Target, a putative Se/S carrier protein-like domain-containing protein from Clostridiaceae: MDFYLLVFKNTTDALVGEEDLKKHEIPHAVYPTPPQIIGSCGISMRFTETELPKVEERLEDGLMYKALYKLSKISIMKIKENEAS

Starting nanobody, numbered sequentially rather than by an antibody scheme: QVQLVESGGGLVQPGGSLRLSCAASGFASQGLEVHVMGWFRQAPGQGLEAVAAIFINFGSIYYADSVKGRFTISRDNSKNTLYLQMNSLRAEDTAVYYCAAFADRRDDPSPALDYWGQGTLVTVSS

In silico complex, binder last:
């Protein structure tokens, strides 16, 4: 059950992010943001390791996000944080 | 077949209460392990908002800031039912409310599957 969450500061960024992933045909799902991740929109984008390179490319191209996390059954680990936020 | 069926929506005056229910079935027989259940809402012309969710594996509960102190999410494991108790309702709580479950197959690490109910309308109006 390991997967990744792209987490956003607010609802506007989350909606833009979802549209961007959809436009670039990157498989993803809406997922509720774990409450341990504070200061964030309650909706995150979930994807697997297969999609990670393409998602990271979108982040490098300037897609607004708060942080990228890896989730397992027992842990929530921050992988990347957006320094421009 | 996996099924989520919401009930309990309706018309209520500001300050009133409603209790939403979501009966979940078919997950165990399909080999699915549910790890998150929650309520989402969508007002007309607005984007989807997460209202409350139970993260079963972590034992934690999410609430949107707009509903903290007014709404309570709970789950009855024996009846496989999710609830949302909504108190002190306001006009801005008017929306279609969706029950959702996020599950994985027990023997397959593939991407989690999300399942959604049909939605139940809550209207808060005087």
């Amino acid at each position: 059950m390991d997967f990744y969450l792209l987490v956003f500061k607010n609802t506007t960024d989350a909606l833009v992010g979802e549209e961007d992933l959809k436009k670039h045909e990157i498989p993803h799902a809406v997922y509720p943001t774990p409450p341990q991740i504070i200061g964030s929109c309650g909706i995150s984008m979930r994807f697997t390791e297969t999609e990670l390179p393409k998602v990271e490319e979108r982040l490098e191209d300037g897609l607004m996000y708060k942080a990228l996390y890896k989730l397992s059954k027992i842990s929530i680990m921050k992988i990347k944080e957006n320094e421009a936020s | 077949q996996v099924q989520l069926v919401e009930s309990g929506g309706g018309l209520v005056q500001p300050g009133g209460s409603l209790r939403l229910s979501c009966a979940a079935s078919g997950f165990a027989s399909q080999g699915l392990e549910v790890h998150v259940m929650g309520w989402f809402r969508q007002a007309p012309g607005q984007g989807l908002e997460a209202v409350a969710a139970i993260f079963i594996n972590f034992g934690s509960i999410y609430y949107a800031d707009s509903v903290k102190g007014r709404f309570t999410i709970s789950r009855d494991n024996s009846k496989n039912t999710l609830y949302l108790q909504m108190n002190s309702l306001r006009a801005e709580d008017t929306a279609v409310y969706y029950c959702a479950a996020f599950a994985d197959r027990r023997d397959d690490p593939s991407p989690a599957l999300d399942y959604w109910g049909q939605g139940t309308l809550v209207t808060v109006s005087s």

The site centred on target Tyr31 to Pro35, a stretch covered by binder His35, Val36, Phe55 and Phe102. The nanobody framework lay against target Gly42 and Ile43, while binder Glu33 and Asp104 formed salt bridges with target Lys73 and Arg46, respectively. All structures and outcomes were computed, and binding was never measured.

V36F, in CDR1, was predicted to impair binding. Valine had rested on target Tyr31 and Pro32, whereas the mutant could not be placed reliably, perhaps because the ring needed more room.

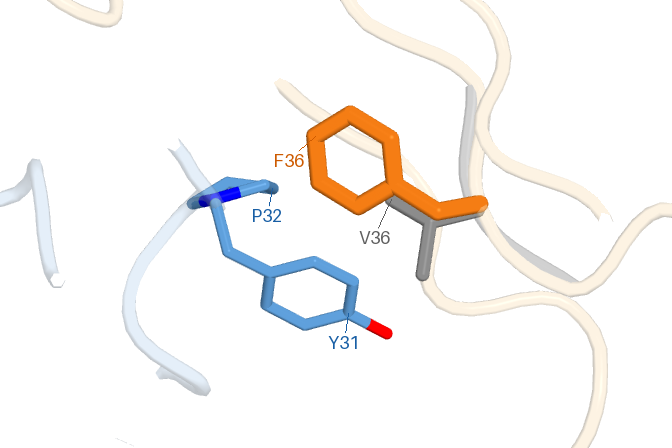
V36F beside target Tyr31 and Pro32, with the old side chain gray, the new one orange and target residues blue. Dashes in these pictures mark polar contacts in a single prediction; a bond that most other predictions lack is treated as absent in the text.

Y62F, in CDR2, ranked lower than the parent. Tyrosine had contacted target Pro35 and Gly42, and removing its hydroxyl left the pose uncertain. Those contacts did not explain why the hydroxyl mattered.

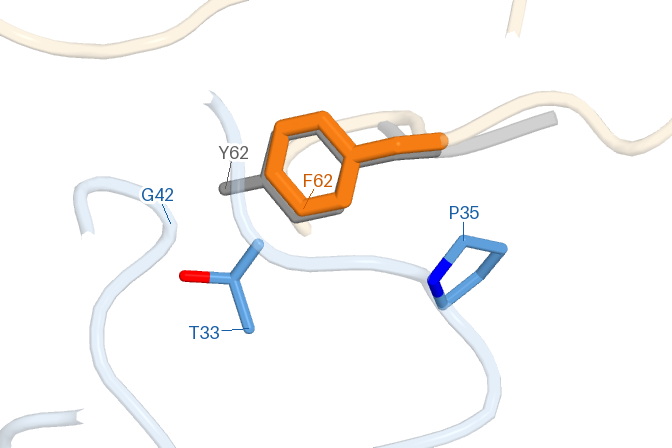
Y62F with target Thr33, Pro35 and Gly42.

Y62H+P111V lowered predicted affinity and gave no dependable pose. It put a smaller, more polar ring at binder position 62 and removed a CDR3 proline that had touched target Thr48 and may have stiffened the loop. Either edit could have been responsible.

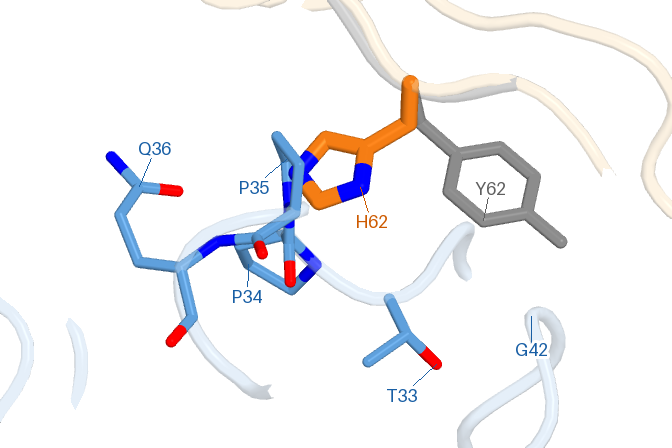
Y62H near target Thr33 to Gln36 and Gly42.

V36L+S60L was predicted to bind more weakly. The edits enlarged side chains facing target Tyr31 and Pro32 (from CDR1) and Pro35 (from CDR2). Crowding was plausible, although the complex was too uncertain to show it.

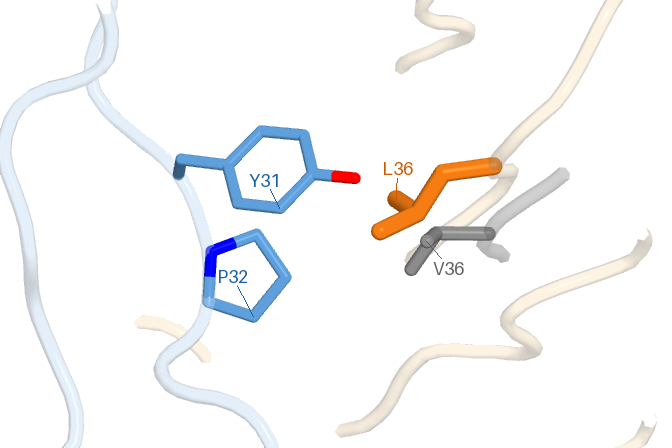
V36L beside target Tyr31 and Pro32.

V36A+D104E was predicted to improve binding and became the parent. Binder Ala36 kept contact with target Tyr31 but not Pro32, while Glu104 in CDR3 stayed on target Met1 without the Arg46 salt bridge. The backbones of binder Ala103 and Leu113 gained hydrogen bonds to that arginine, and Phe55 reached target Tyr31, although Tyr62 left target Pro35. The smaller alanine may have let the loops settle differently, but neither edit was tested alone.

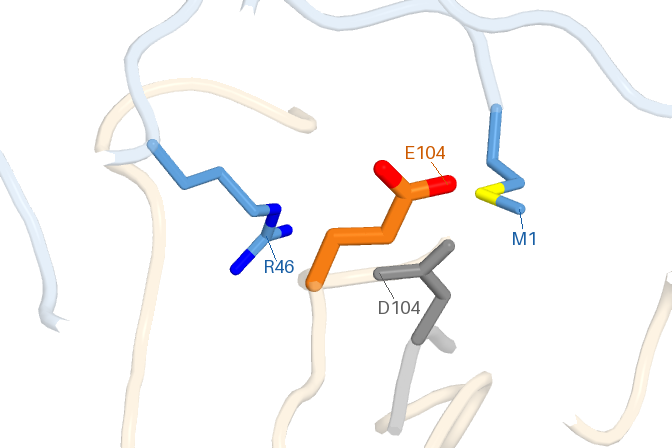
D104E with target Met1 and Arg46.

F102Q+D114E, both in CDR3, ranked far lower than this new parent. Binder Phe102 had covered target Val30, Tyr31 and Pro32, and Asp114 had touched target Ala29. No reliable pose emerged, which could reflect polar glutamine on a hydrophobic patch, the longer acid, or both.

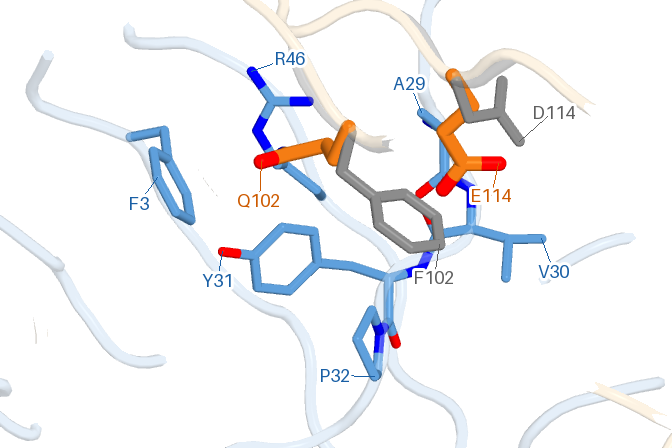
F102Q+D114E near target Ala29 to Pro32 and Arg46.

The predicted effect of F55Y+A112L was strongly negative. Binder Phe55 in CDR2 had spanned target Tyr31 to Pro35, but tyrosine retained only Pro34. In CDR3, Leu112 extended from target Arg46 to Phe47 and Thr48, while binder Ala103 lost its hydrogen bond to Arg46 and Asp114 left target Ala29. The added packing apparently did not offset these losses.

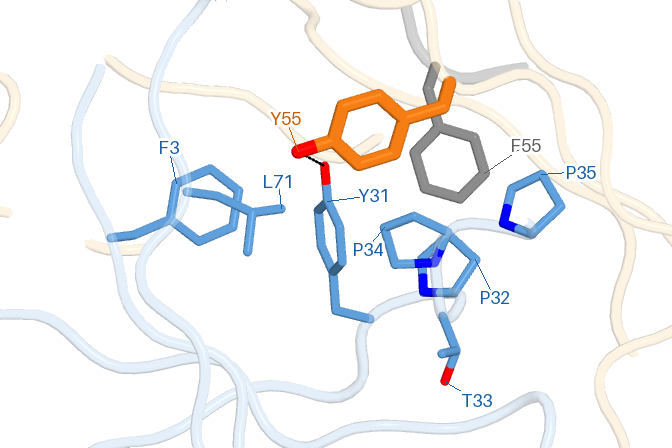
F55Y along target Tyr31 to Pro35.

N57E, in CDR2, raised predicted affinity and was carried forward. Asparagine had lain against target Met1, whereas glutamate only grazed Met1 and Lys73, and binder Leu113 lost its hydrogen bond to target Arg46. Attraction to the lysine was possible, but the contacts offered no clear explanation.

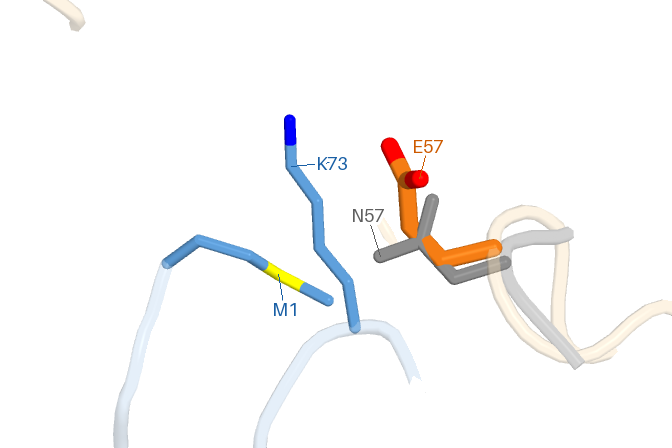
N57E with target Met1 and Lys73.

F55Y+S110I was predicted to bind much more weakly, and its placement was uncertain. Binder Ser110 in CDR3 had hydrogen-bonded to target Thr48 and Glu51, which an isoleucine side chain cannot do. Tyrosine also brought a hydroxyl to the target's proline-rich stretch, so both edits were suspect.

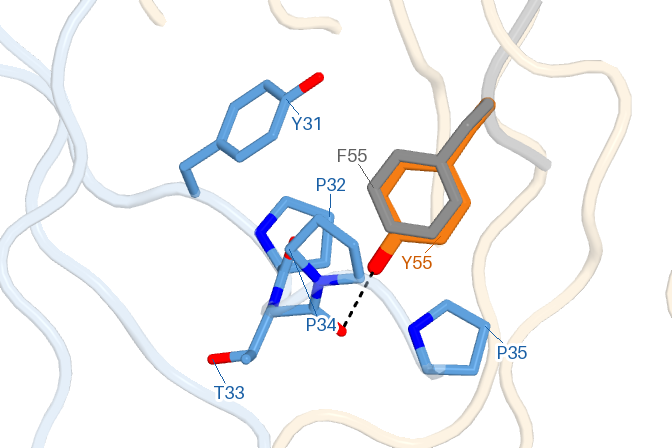
F55Y beside target Tyr31 to Pro35.

D114M was predicted to impair binding severely. Replacing the short acid beside target Ala29 with a long, nonpolar chain left no credible pose. That modest contact did not account for so large an effect.

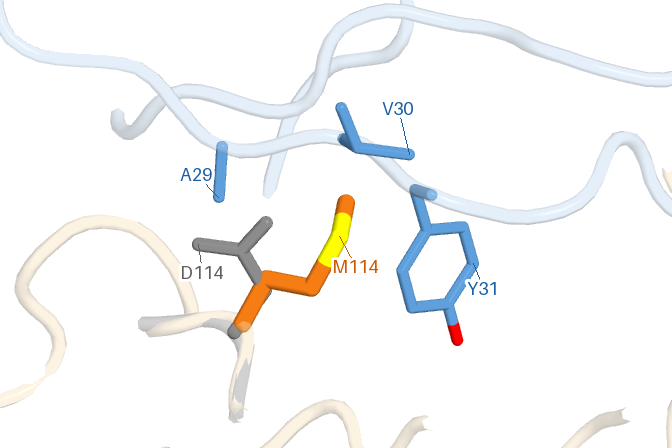
D114M near target Ala29, Val30 and Tyr31.

H35D+E104T was predicted to bind more tightly and became the parent. In the preceding parent, binder His35 in CDR1 had simply rested on target Met1, while Glu104 touched Met1 and had come to pair with target Arg46. Now Asp35 formed the salt bridge to Arg46 and a hydrogen bond to target Tyr31, and Thr104 scarcely reached the arginine. The acid had effectively moved from CDR3 to CDR1, where it could serve both partners.

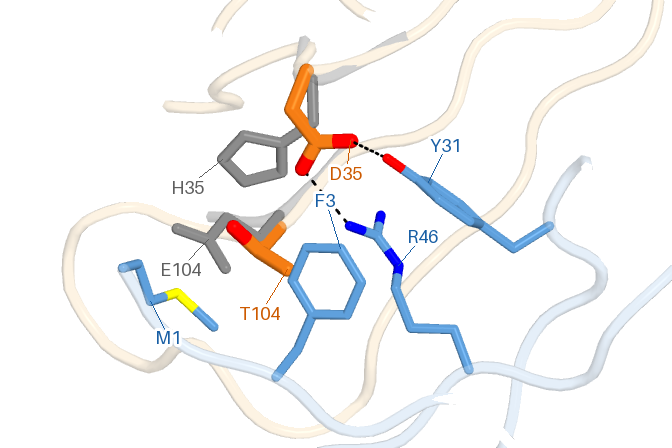
H35D+E104T with target Met1, Phe3, Tyr31 and Arg46.

E57D+D114S left predicted affinity essentially unchanged and was not retained. Binder Asp57 touched target Lys73, as glutamate did in the parent, and binder Glu33 regained its salt bridge to that lysine. Ser114 only brushed target Ala29 and Val30, suggesting that a small polar residue could suffice there without a charge.

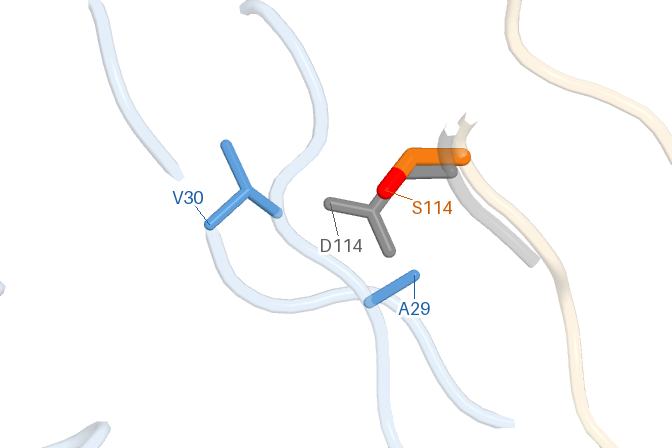
D114S beside target Ala29 and Val30.

D35L+F55Y ranked far lower. Binder Leu35 touched target Phe3 but gave up the bonds to Tyr31 and Arg46, and binder Ser110 lost target Thr48. Tyr55 kept most of its packing and hydrogen-bonded to the backbone of target Pro32 and Thr33. The hydroxyl could therefore be accommodated, though it did not rescue this mutant.

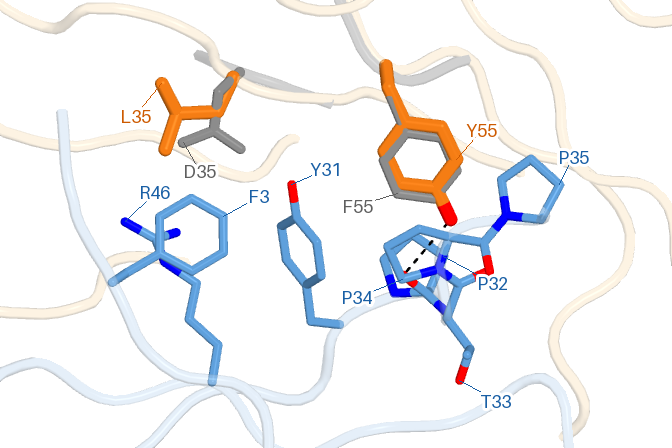
D35L+F55Y with target Phe3, Tyr31 to Pro35 and Arg46.

The reversion E57N had a roughly neutral predicted effect, and the parent kept glutamate. Both side chains lay against target Lys73, so the earlier benefit of the acid seemed to depend on the surrounding sequence.

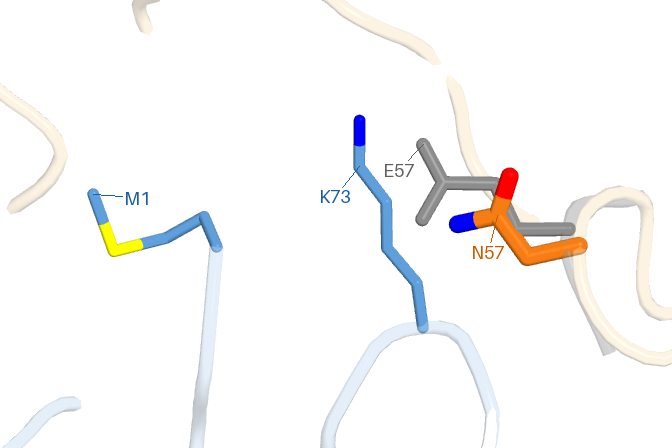
E57N with target Met1 and Lys73.

D35A sharply lowered predicted affinity. Alanine made only marginal contact with target Tyr31 and Arg46, while binder Phe58 lost target Ile76 and Ser110 lost its hydrogen bond to target Glu51. This single edit isolated the importance of binder Asp35, whose carboxylate probably anchored the wider interface.

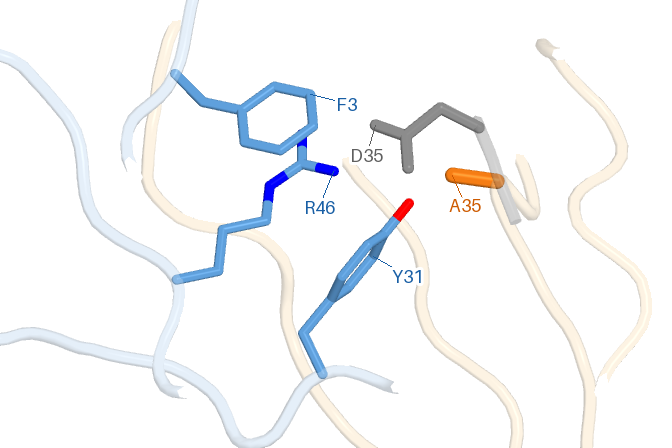
D35A near target Phe3, Tyr31 and Arg46.

A36L+P109E was predicted to bind far more weakly and yielded no trustworthy pose. Leucine again added bulk beside target Tyr31, while glutamate replaced a CDR3 proline that had rested on target Met1. Crowding and a looser loop were both possible causes.

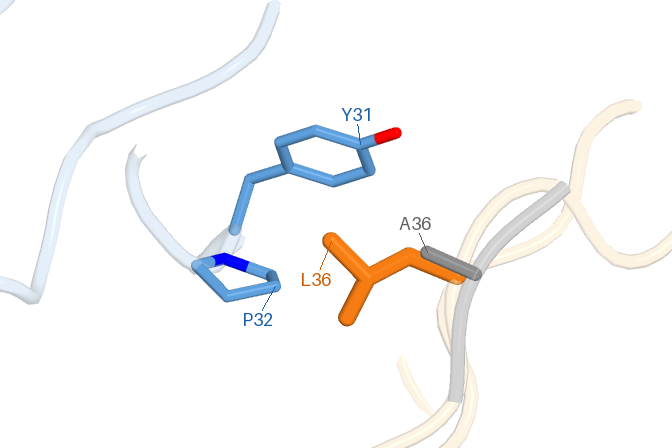
A36L beside target Tyr31 and Pro32.

The best design, H35D+V36A+N57E+D104T, ranked far higher than the starting nanobody and had a confidently predicted interface: QVQLVESGGGLVQPGGSLRLSCAASGFASQGLEVDAMGWFRQAPGQGLEAVAAIFIEFGSIYYADSVKGRFTISRDNSKNTLYLQMNSLRAEDTAVYYCAAFATRRDDPSPALDYWGQGTLVTVSS

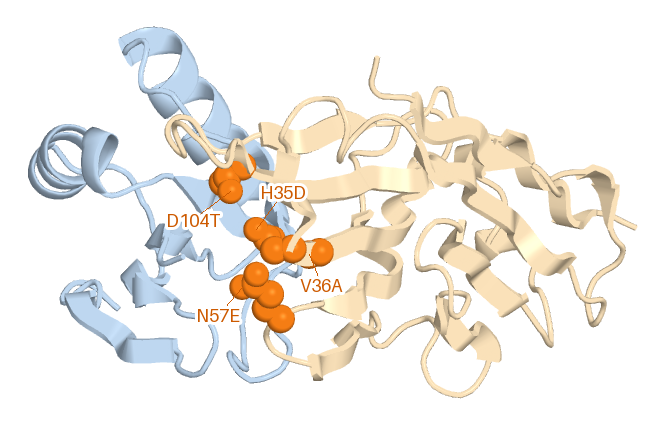
The final complex, with the target pale blue, the binder pale orange and side chains that differ from the start as orange spheres.

Overall, the predictions favored a short acid at binder position 35, engaging target Tyr31 and Arg46, next to a small residue at 36. The best design kept Phe55 and Phe102 over the target's Val30 to Pro35 stretch, Tyr62 on target Gly42, and Ser110 bonded to target Thr48 and Glu51. Binder Phe58 on target Lys73 to Ile76 and the hydrophobic framework contacts completed the interface but were never varied. Position 57 accepted glutamate, aspartate or asparagine in the final background, and position 114 appeared to suit small polar side chains.

The predictions disfavored nonpolar replacements for Asp35, bulk at 36, phenylalanine at 62 and methionine at 114. Tyrosine at 55, glutamine at 102, isoleucine at 110 and loss of the CDR3 prolines also accompanied lower predicted affinity, although only as parts of paired edits.